The target is an NAD(P)-binding domain-containing protein from Sphingobacteriaceae, possibly a single domain of it.

Target sequence: MRIGIIGLGDMGKLYAKAFSKAGYTVCGCDMPVNRERLEDELNPLGITLMDDGKDVSRVSDLIIYSVEADKLEQVVAQYGPATKYGAIVAGQTSVKHPEIAIFEKYLPADAQIITFHA

Starting nanobody (VHH), numbered sequentially along the chain: QVQLVESGGGLAQAGGSLRLSCAASGRIFFLAEMAWFRQPPGKEREFVAAGTVSSGSTYYADSVKGRFTISRDNAKNTVYLQMNSLKPEDTAVYYCAASLLPLGGLPEFYVYWGQGTQVTVSS

This is the structural model for those sequences.
Amino acid sequence: MRIGIIGLGDMGKLYAKAFSKAGYTVCGCDMPVNRERLEDELNPLGITLMDDGKDVSRVSDLIIYSVEADKLEQVVAQYGPATKYGAIVAGQTSVKHPEIAIFEKYLPADAQIITFHA
Amino acid sequence: QVQLVESGGGLAQAGGSLRLSCAASGRIFFLAEMAWFRQPPGKEREFVAAGTVSSGSTYYADSVKGRFTISRDNAKNTVYLQMNSLKPEDTAVYYCAASLLPLGGLPEFYVYWGQGTQVTVSS
Repeated sequence: MRIGIIGLGDMGKLYAKAFSKAGYTVCGCDMPVNRERLEDELNPLGITLMDDGKDVSRVSDLIIYSVEADKLEQVVAQYGPATKYGAIVAGQTSVKHPEIAIFEKYLPADAQIITFHA
Repeated sequence: QVQLVESGGGLAQAGGSLRLSCAASGRIFFLAEMAWFRQPPGKEREFVAAGTVSSGSTYYADSVKGRFTISRDNAKNTVYLQMNSLKPEDTAVYYCAASLLPLGGLPEFYVYWGQGTQVTVSS
């Protein structure tokens, strides 16, 4: 079971660390400018940084988008089409309606879309 | 679409024991954590215990530590709550919940909930 985190800001790092501590294989991606700093912080915790969010999408069984709400559509449009068949995709934002519509627009039809909040 | 079904609730006397079960059923799904919450009469729902699916790590509310034990049957997607040394303040509806995140204790991260089972502990 592979966990992919797209966006490694404060909340994305929290999720990545929690899953790694729980014994899952974890990868993630962020902006190239943050790559070296994030590798220094996260590689010792067993979390793999990938150059391309499409690679995160191709290998992950559960994908968490942890990006700002105003950037979500742009990021999902870029990385979502590469989503592995049957993968579970989740967002962290509280704005449920725009998030679900974005995922439905760009993800493969067999992706299972969920949200973290009820 | 996961369904959670609790069982094992009922009446107990103070100092007694009960064992709750929660069976998860449904098609293909990922669960990182299963947990028990409870809602005492007239109070908000509160965390009781959680266990991670992968590592078997467990977490307990302070009020139940040493008295309650959460366990999981990996083959059956079933979680148990062994409740020993029961007290009247343990009286509540007990809910099973499941989460995609192994963050423990925060009800907003649990996406699946059972209907609950009543536990009543008399003096």

All structures and changes in binding described here come from computational prediction, and none is a laboratory measurement.

## Variant 1: positions 29 and 100

The first variant combines p.Phe29Val in CDR1 with p.Leu100Val in CDR3. In the starting binder, Phe29 has no stable contact with the target, while Leu100 rests against the target's Ile114 and Phe116.

The pair is predicted to be beneficial and is carried forward. Val29 now meets the target's strand residues Ile88, Gln112 and Ile114, and Val100 keeps both of the leucine's partners, although the binder's Leu103 loses contact with target Tyr15. Compact, branched side chains may fit this largely hydrophobic surface better, but the contributions of the two valines cannot be separated.

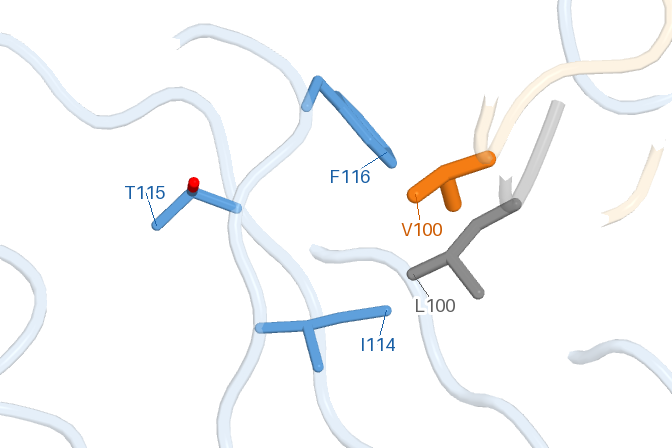
The p.Leu100Val replacement beside target Ile114, Thr115 and Phe116, with the old side chain in gray, the new one in orange and target residues in blue. Here and below, any dashes link polar atoms that lie close in one sampled model; the discussion ignores those that don't recur across predictions.

## Variant 2: positions 102 and 111

Both p.Pro102Asn and p.Val111Met lie in CDR3. Pro102 sits against Ala18, Phe19 and Ala22 on a target helix, and Val111 touches target Phe116.

This variant severely underperforms the best design so far in silico. No reliable binding arrangement emerges, so its contacts are unknown. Asparagine gives up proline's backbone constraint and brings a polar amide to a nonpolar patch, while methionine needs more reach than valine; either could be responsible.

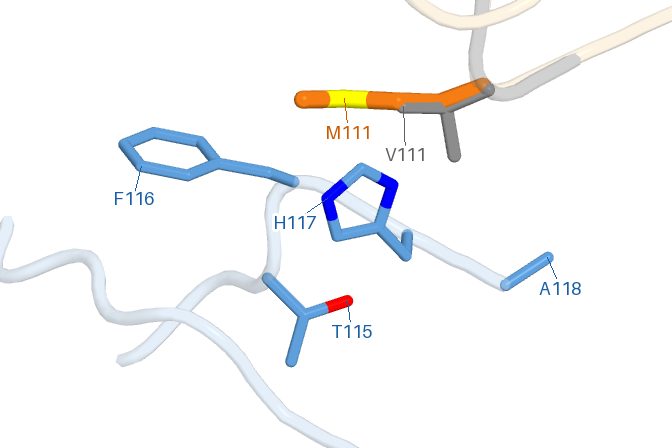
The p.Val111Met replacement, superimposed on the earlier design's pose, near target Phe116, His117 and Ala118.

## Variant 3: positions 100 and 102

Here p.Val100Ile accompanies p.Pro102Tyr. The binder's valine contacts target Ile114 and Phe116, and its proline covers target Ala18, Phe19 and Ala22.

By the model, the result is far less likely to bind, and it cannot be placed on the target with confidence. Isoleucine adds only one carbon, so the bulky tyrosine in place of a small, rigid ring is the more obvious suspect, though the pairing leaves this unproven.

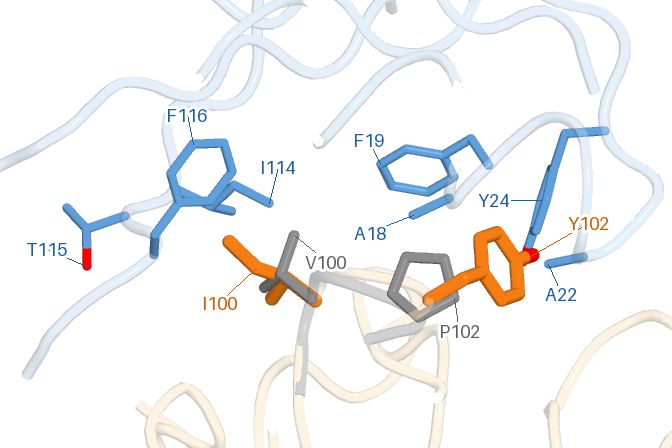
The p.Val100Ile and p.Pro102Tyr replacements, superimposed on the earlier design's pose, with target Ala18, Phe19, Ala22, Ile114 and Phe116.

## Variant 4: position 103

The single replacement p.Leu103Tyr alters a CDR3 residue whose only partner in the best design so far is target Ala18.

The variant is superior by the score and becomes the new best design so far. Tyr103 lies farther along the target helix, against Lys21 and Ala22. Its broad ring probably covers the alanine and the aliphatic part of the lysine, while the hydroxyl would suit a partly exposed position.

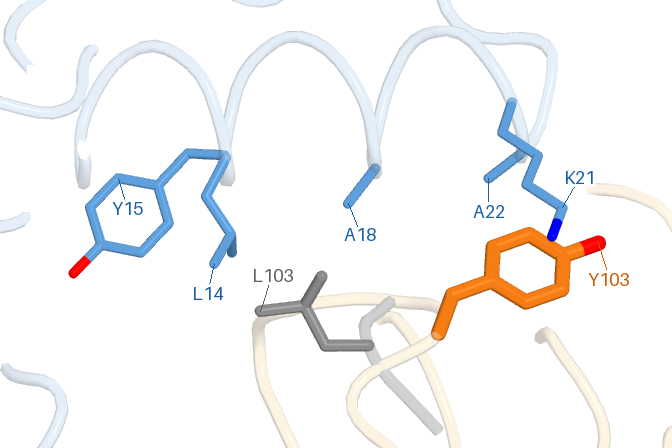
The p.Leu103Tyr replacement alongside target Ala18, Lys21 and Ala22.

## Variant 5: positions 101 and 103

This variant introduces p.Leu101Met and p.Tyr103Glu into CDR3. Leu101 nestles among the target's Tyr15, Ala18 and Phe19, and Tyr103 leans on its Lys21 and Ala22.

The combination is predicted to be strongly deleterious, and no dependable complex is obtained. Glutamate could in principle pair with the target lysine, but nothing here suggests such a benefit. Loss of the ring, a charge beside the nonpolar patch or the more flexible methionine may each contribute.

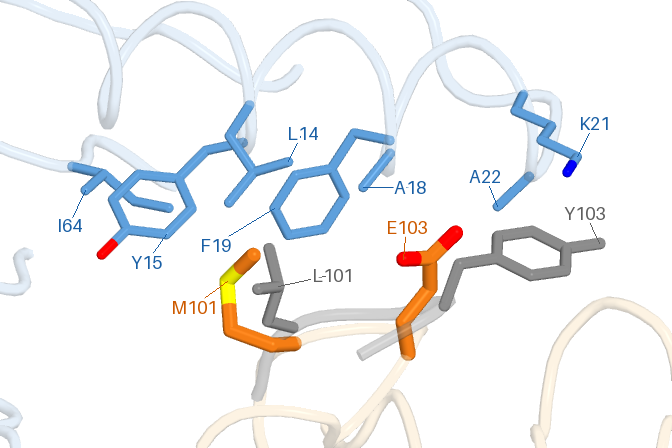
The p.Leu101Met and p.Tyr103Glu replacements near target Tyr15, Ala18, Phe19, Lys21 and Ala22.

## Variant 6: positions 31 and 108

The replacements are p.Leu31Ile in CDR1 and p.Glu108Tyr in CDR3. Neither original residue makes a persistent contact with the target.

In silico, this variant outperforms the best design so far, and both replacements are retained. Ile31 still has no regular partner, whereas Tyr108 lies against His117 in a target loop and forms a hydrogen bond with it. That added interaction is the likelier source of the gain, although an indirect effect of Ile31 on CDR1 cannot be excluded.

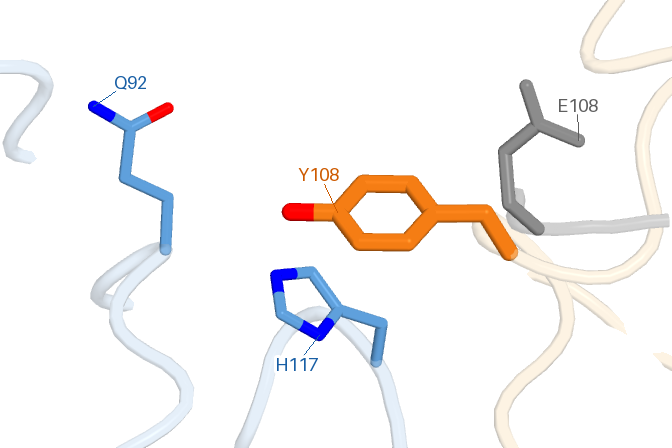
The p.Glu108Tyr replacement with target Gln92 and His117.

## Variant 7: position 108

With p.Tyr108Gly, the binder exchanges the residue that packs against and hydrogen-bonds to target His117 for one without a side chain.

The variant is greatly inferior by the score. Gly108 only grazes the histidine, and other contacts disappear too: binder Leu101 leaves target Ala18, and binder Tyr103 leaves target Lys21 and Ala22. Tyr108 may therefore help hold CDR3 in place as well as supplying its own contact, and glycine's flexibility could add to the disruption.

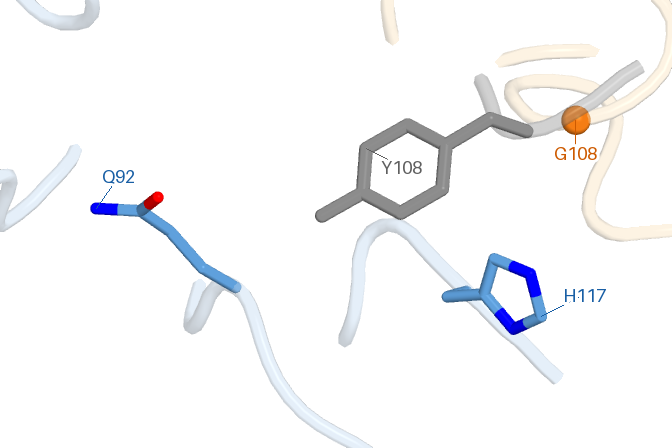
The p.Tyr108Gly replacement with target Gln92 and His117.

## Variant 8: positions 100 and 108

Next, p.Val100Asp is paired with p.Tyr108Thr. Val100 contacts the target's Ile114 and Phe116, and Tyr108 provides packing and a hydrogen bond at its His117.

Binding becomes much less likely, by the model, which finds no convincing placement. Aspartate would put a charge against hydrophobic side chains, and threonine, despite its hydroxyl, lacks tyrosine's reach and flat surface. Either change could account for the result.

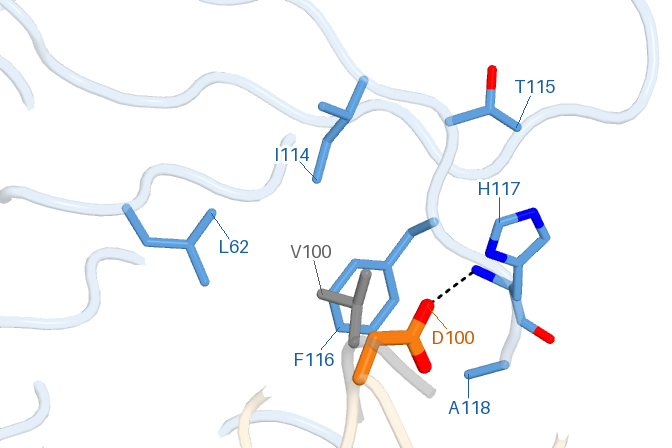
The p.Val100Asp replacement near target Leu62, Ile114 and Phe116.

## Variant 9: positions 101 and 103

Two methionines enter through p.Leu101Met and p.Tyr103Met. In the best design so far, Leu101 touches target Tyr15, Ala18, Phe19 and Phe116, while Tyr103 touches target Lys21 and Ala22.

The variant underperforms in silico. Met101 keeps the aromatic partners but trades target Ala18 for Ile64, and Met103 merely brushes target Leu14 and Ala18. The binder's Phe109 also shifts from target Met11 to Tyr15. Flexible chains seem to cover the helix less well than the residues they replace. Since Met101 still allows a defined complex here, Glu103 was probably the more damaging change in variant 5.

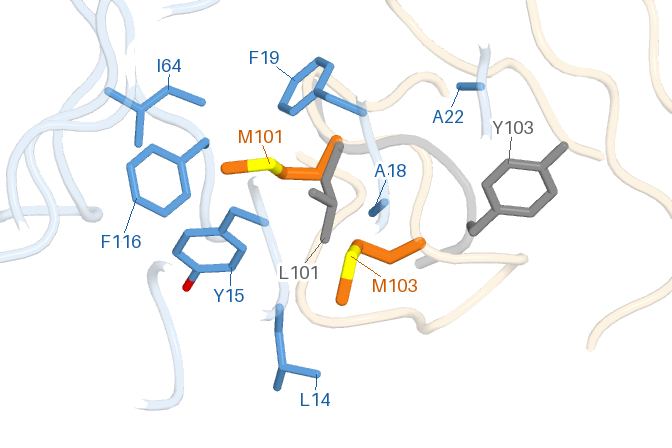
The p.Leu101Met and p.Tyr103Met replacements among target Leu14, Tyr15, Ala18, Phe19, Ile64 and Phe116.

## Variant 10: position 101

The replacement p.Leu101Ile moves the branch point of the side chain that sits among target Tyr15, Ala18, Phe19 and Phe116.

It is predicted to be deleterious. Ile101 keeps the aromatic contacts but misses Ala18, and the binder's Tyr103 parts from target Lys21 and Ala22. As the two isomers are similar in size and hydrophobicity, shape is the likely cause: branching next to the backbone may alter how the loop meets the helix.

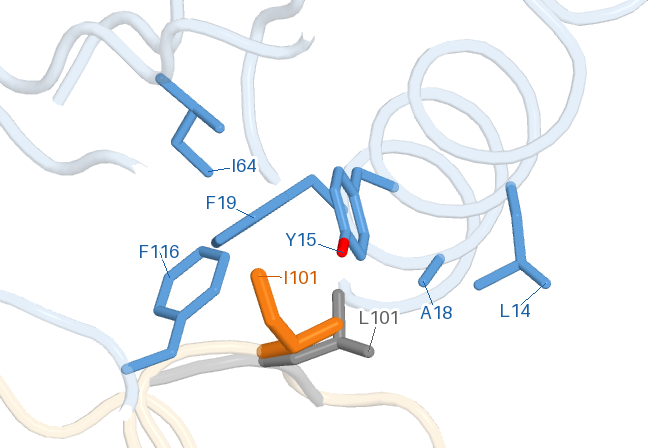
The p.Leu101Ile replacement among target Tyr15, Ala18, Phe19 and Phe116.

## Variant 11: positions 100 and 110

In CDR3, p.Val100Leu restores the starting residue and p.Tyr110Leu changes a peripheral one. Val100 rests on target Ile114 and Phe116, while Tyr110 makes only glancing contact with target Ala118.

By the score, this variant is far inferior. Leu100 touches target Leu62 and Phe116, and Leu110 has no stable partner. The binder's Phe109 gains target Tyr15 and Phe116, but its Tyr103 loses Lys21 and Ala22, and its Tyr108 no longer packs against His117. The loop appears to have shifted, whether because leucine takes more room at 100 or because Tyr110 supported its conformation.

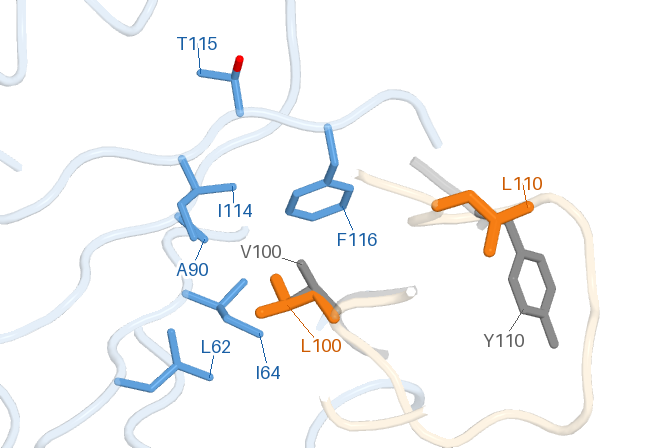
The p.Val100Leu and p.Tyr110Leu replacements, with target Leu62, Ile114 and Phe116.

## Variant 12: positions 102 and 109

This variant joins p.Pro102Val to p.Phe109Leu. The binder's proline lies against target Ala18, Phe19 and Ala22, and its phenylalanine against target Met11.

A large deleterious effect is predicted, with no trustworthy binding geometry. Valine is small and nonpolar like proline but cannot constrain the backbone in the same way. Like variants 2 and 3, this points to a structural role for Pro102, although each carries a second replacement, and here the loss of the Phe109 ring may also matter.

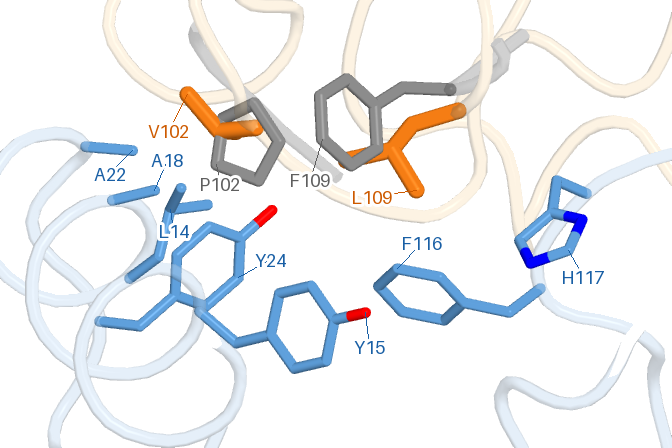
The p.Pro102Val and p.Phe109Leu replacements, superimposed on the earlier design's pose, near target Tyr15, Ala18, Ala22 and Phe116.

## Variant 13: positions 29 and 30

Adjacent CDR1 residues change in p.Val29Ala and p.Phe30Tyr. Val29 contacts target Ile88, Gln112 and Ile114, and Phe30 sits among target Met1, Phe19, Tyr24 and Leu62.

The pair underperforms by a wide margin in silico, and its position on the target is uncertain. Alanine offers less surface to the strands, while tyrosine would bring a hydroxyl into a mostly nonpolar cluster. The two effects cannot be told apart.

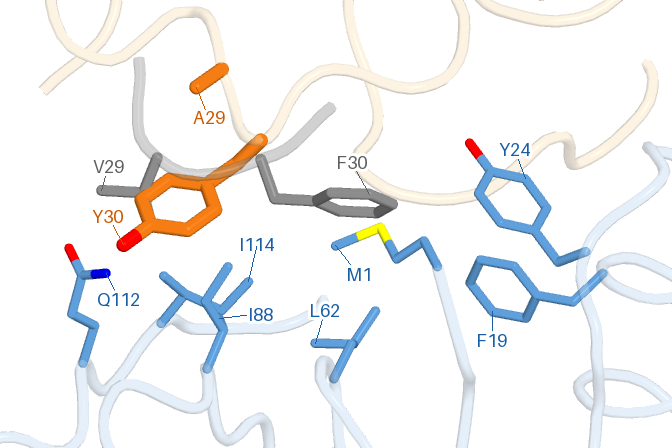
The p.Val29Ala and p.Phe30Tyr replacements, superimposed on the earlier design's pose, with target Met1, Phe19, Tyr24, Leu62, Ile88, Gln112 and Ile114.

## Variant 14: position 101

Through p.Leu101Phe, an aromatic ring takes the place of the binder leucine that contacts target Tyr15, Ala18, Phe19 and Phe116.

The model rates this variant less likely to bind. Phe101 retains the aromatic neighbors but, like methionine and isoleucine, lacks the contact with Ala18. The site seems to favor leucine's particular shape, and an extra ring among the target's own brings no predicted advantage.

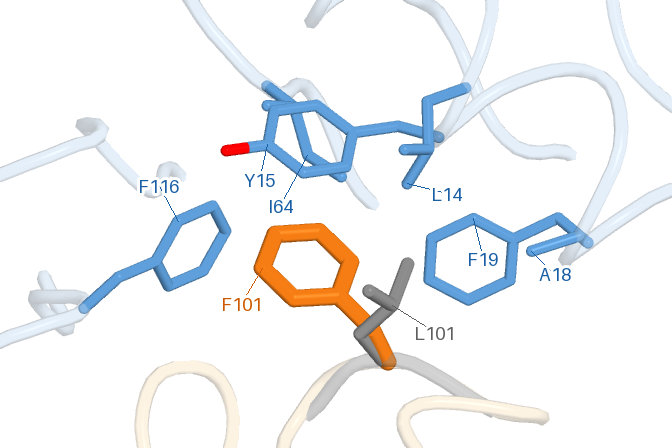
The p.Leu101Phe replacement among target Tyr15, Ala18, Phe19 and Phe116.

## Variant 15: position 30

The replacement p.Phe30Leu concerns the CDR1 ring lodged among target Met1, Phe19, Tyr24 and Leu62.

It is predicted to be highly deleterious, and by itself leaves the binder without a well-defined place on the target. Hydrophobicity alone thus appears insufficient. The larger, flat phenyl ring probably fills this site and meets the target's aromatic residues in a way leucine cannot.

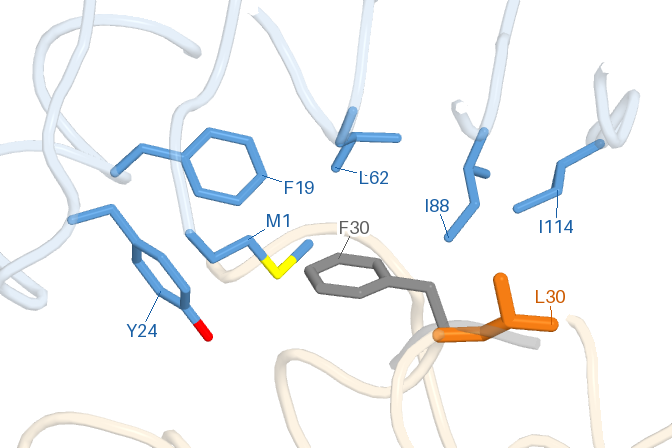
The p.Phe30Leu replacement, with target Met1, Phe19, Tyr24 and Leu62.

## Variant 16: position 108

In p.Tyr108Trp, a larger aromatic residue replaces the binder tyrosine that lies against target His117 and hydrogen-bonds to it.

The variant is much inferior by the score. Trp108 only skims target His117 and Ala118, and the hydrogen bond is gone. Binder Leu101 also loses target Ala18, and binder Phe109 loses target Met11. With both glycine and tryptophan faring poorly, this position probably depends on tyrosine's specific size and hydrogen-bonding geometry.

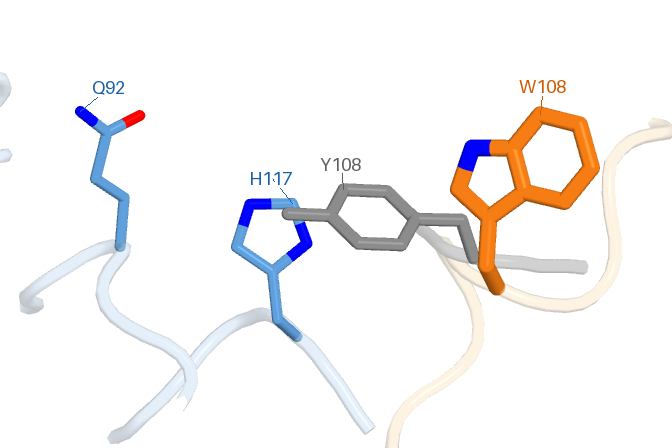
The p.Tyr108Trp replacement with target Gln92 and His117.

## The resulting design

The best design overall is variant 6, which carries p.Phe29Val, p.Leu31Ile, p.Leu100Val, p.Leu103Tyr and p.Glu108Tyr. It far outperforms the starting nanobody in silico, although its predicted interface is only moderately confident.

Final sequence: QVQLVESGGGLAQAGGSLRLSCAASGRIVFIAEMAWFRQPPGKEREFVAAGTVSSGSTYYADSVKGRFTISRDNAKNTVYLQMNSLKPEDTAVYYCAASVLPYGGLPYFYVYWGQGTQVTVSS

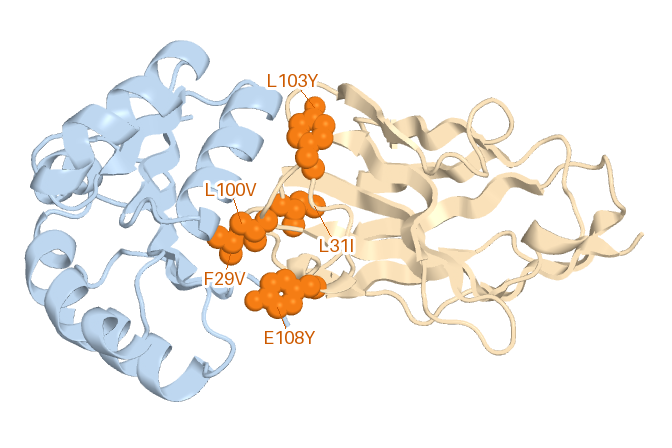
The whole final complex, with the target in pale blue, the binder in pale orange and side chains that differ from the start as orange spheres.

## What the predictions favor

The predictions favor closely fitted hydrophobic side chains at the center of this interface. Phenylalanine at binder position 30 occupies the site formed by target Met1, Phe19, Tyr24 and Leu62, and leucine at 101 bridges target Tyr15, Ala18, Phe19 and Phe116. Valines at 29 and 100 flank target Ile114, and proline at 102 meets the helix, although these three are never tested singly.

Toward the edges, tyrosine is favored at binder position 103, against target Lys21 and Ala22, and at 108, against target His117. The modelled interface also includes hydrogen bonds from binder Arg27 to target Gln112 and from binder Ser54 to the backbone of target Ala22, neither of them varied. Binder Phe109 adds packing with target Met11, and binder Val111 with target Phe116 and His117.

The clearest replacements to avoid in the binder are leucine at 30, isoleucine or phenylalanine at 101, and glycine or tryptophan at 108. Paired replacements also argue, less directly, against removing Pro102 or placing acidic residues at 100 or 103. Overall, the predictions favor the particular shape of each side chain over added bulk or hydrophobicity alone.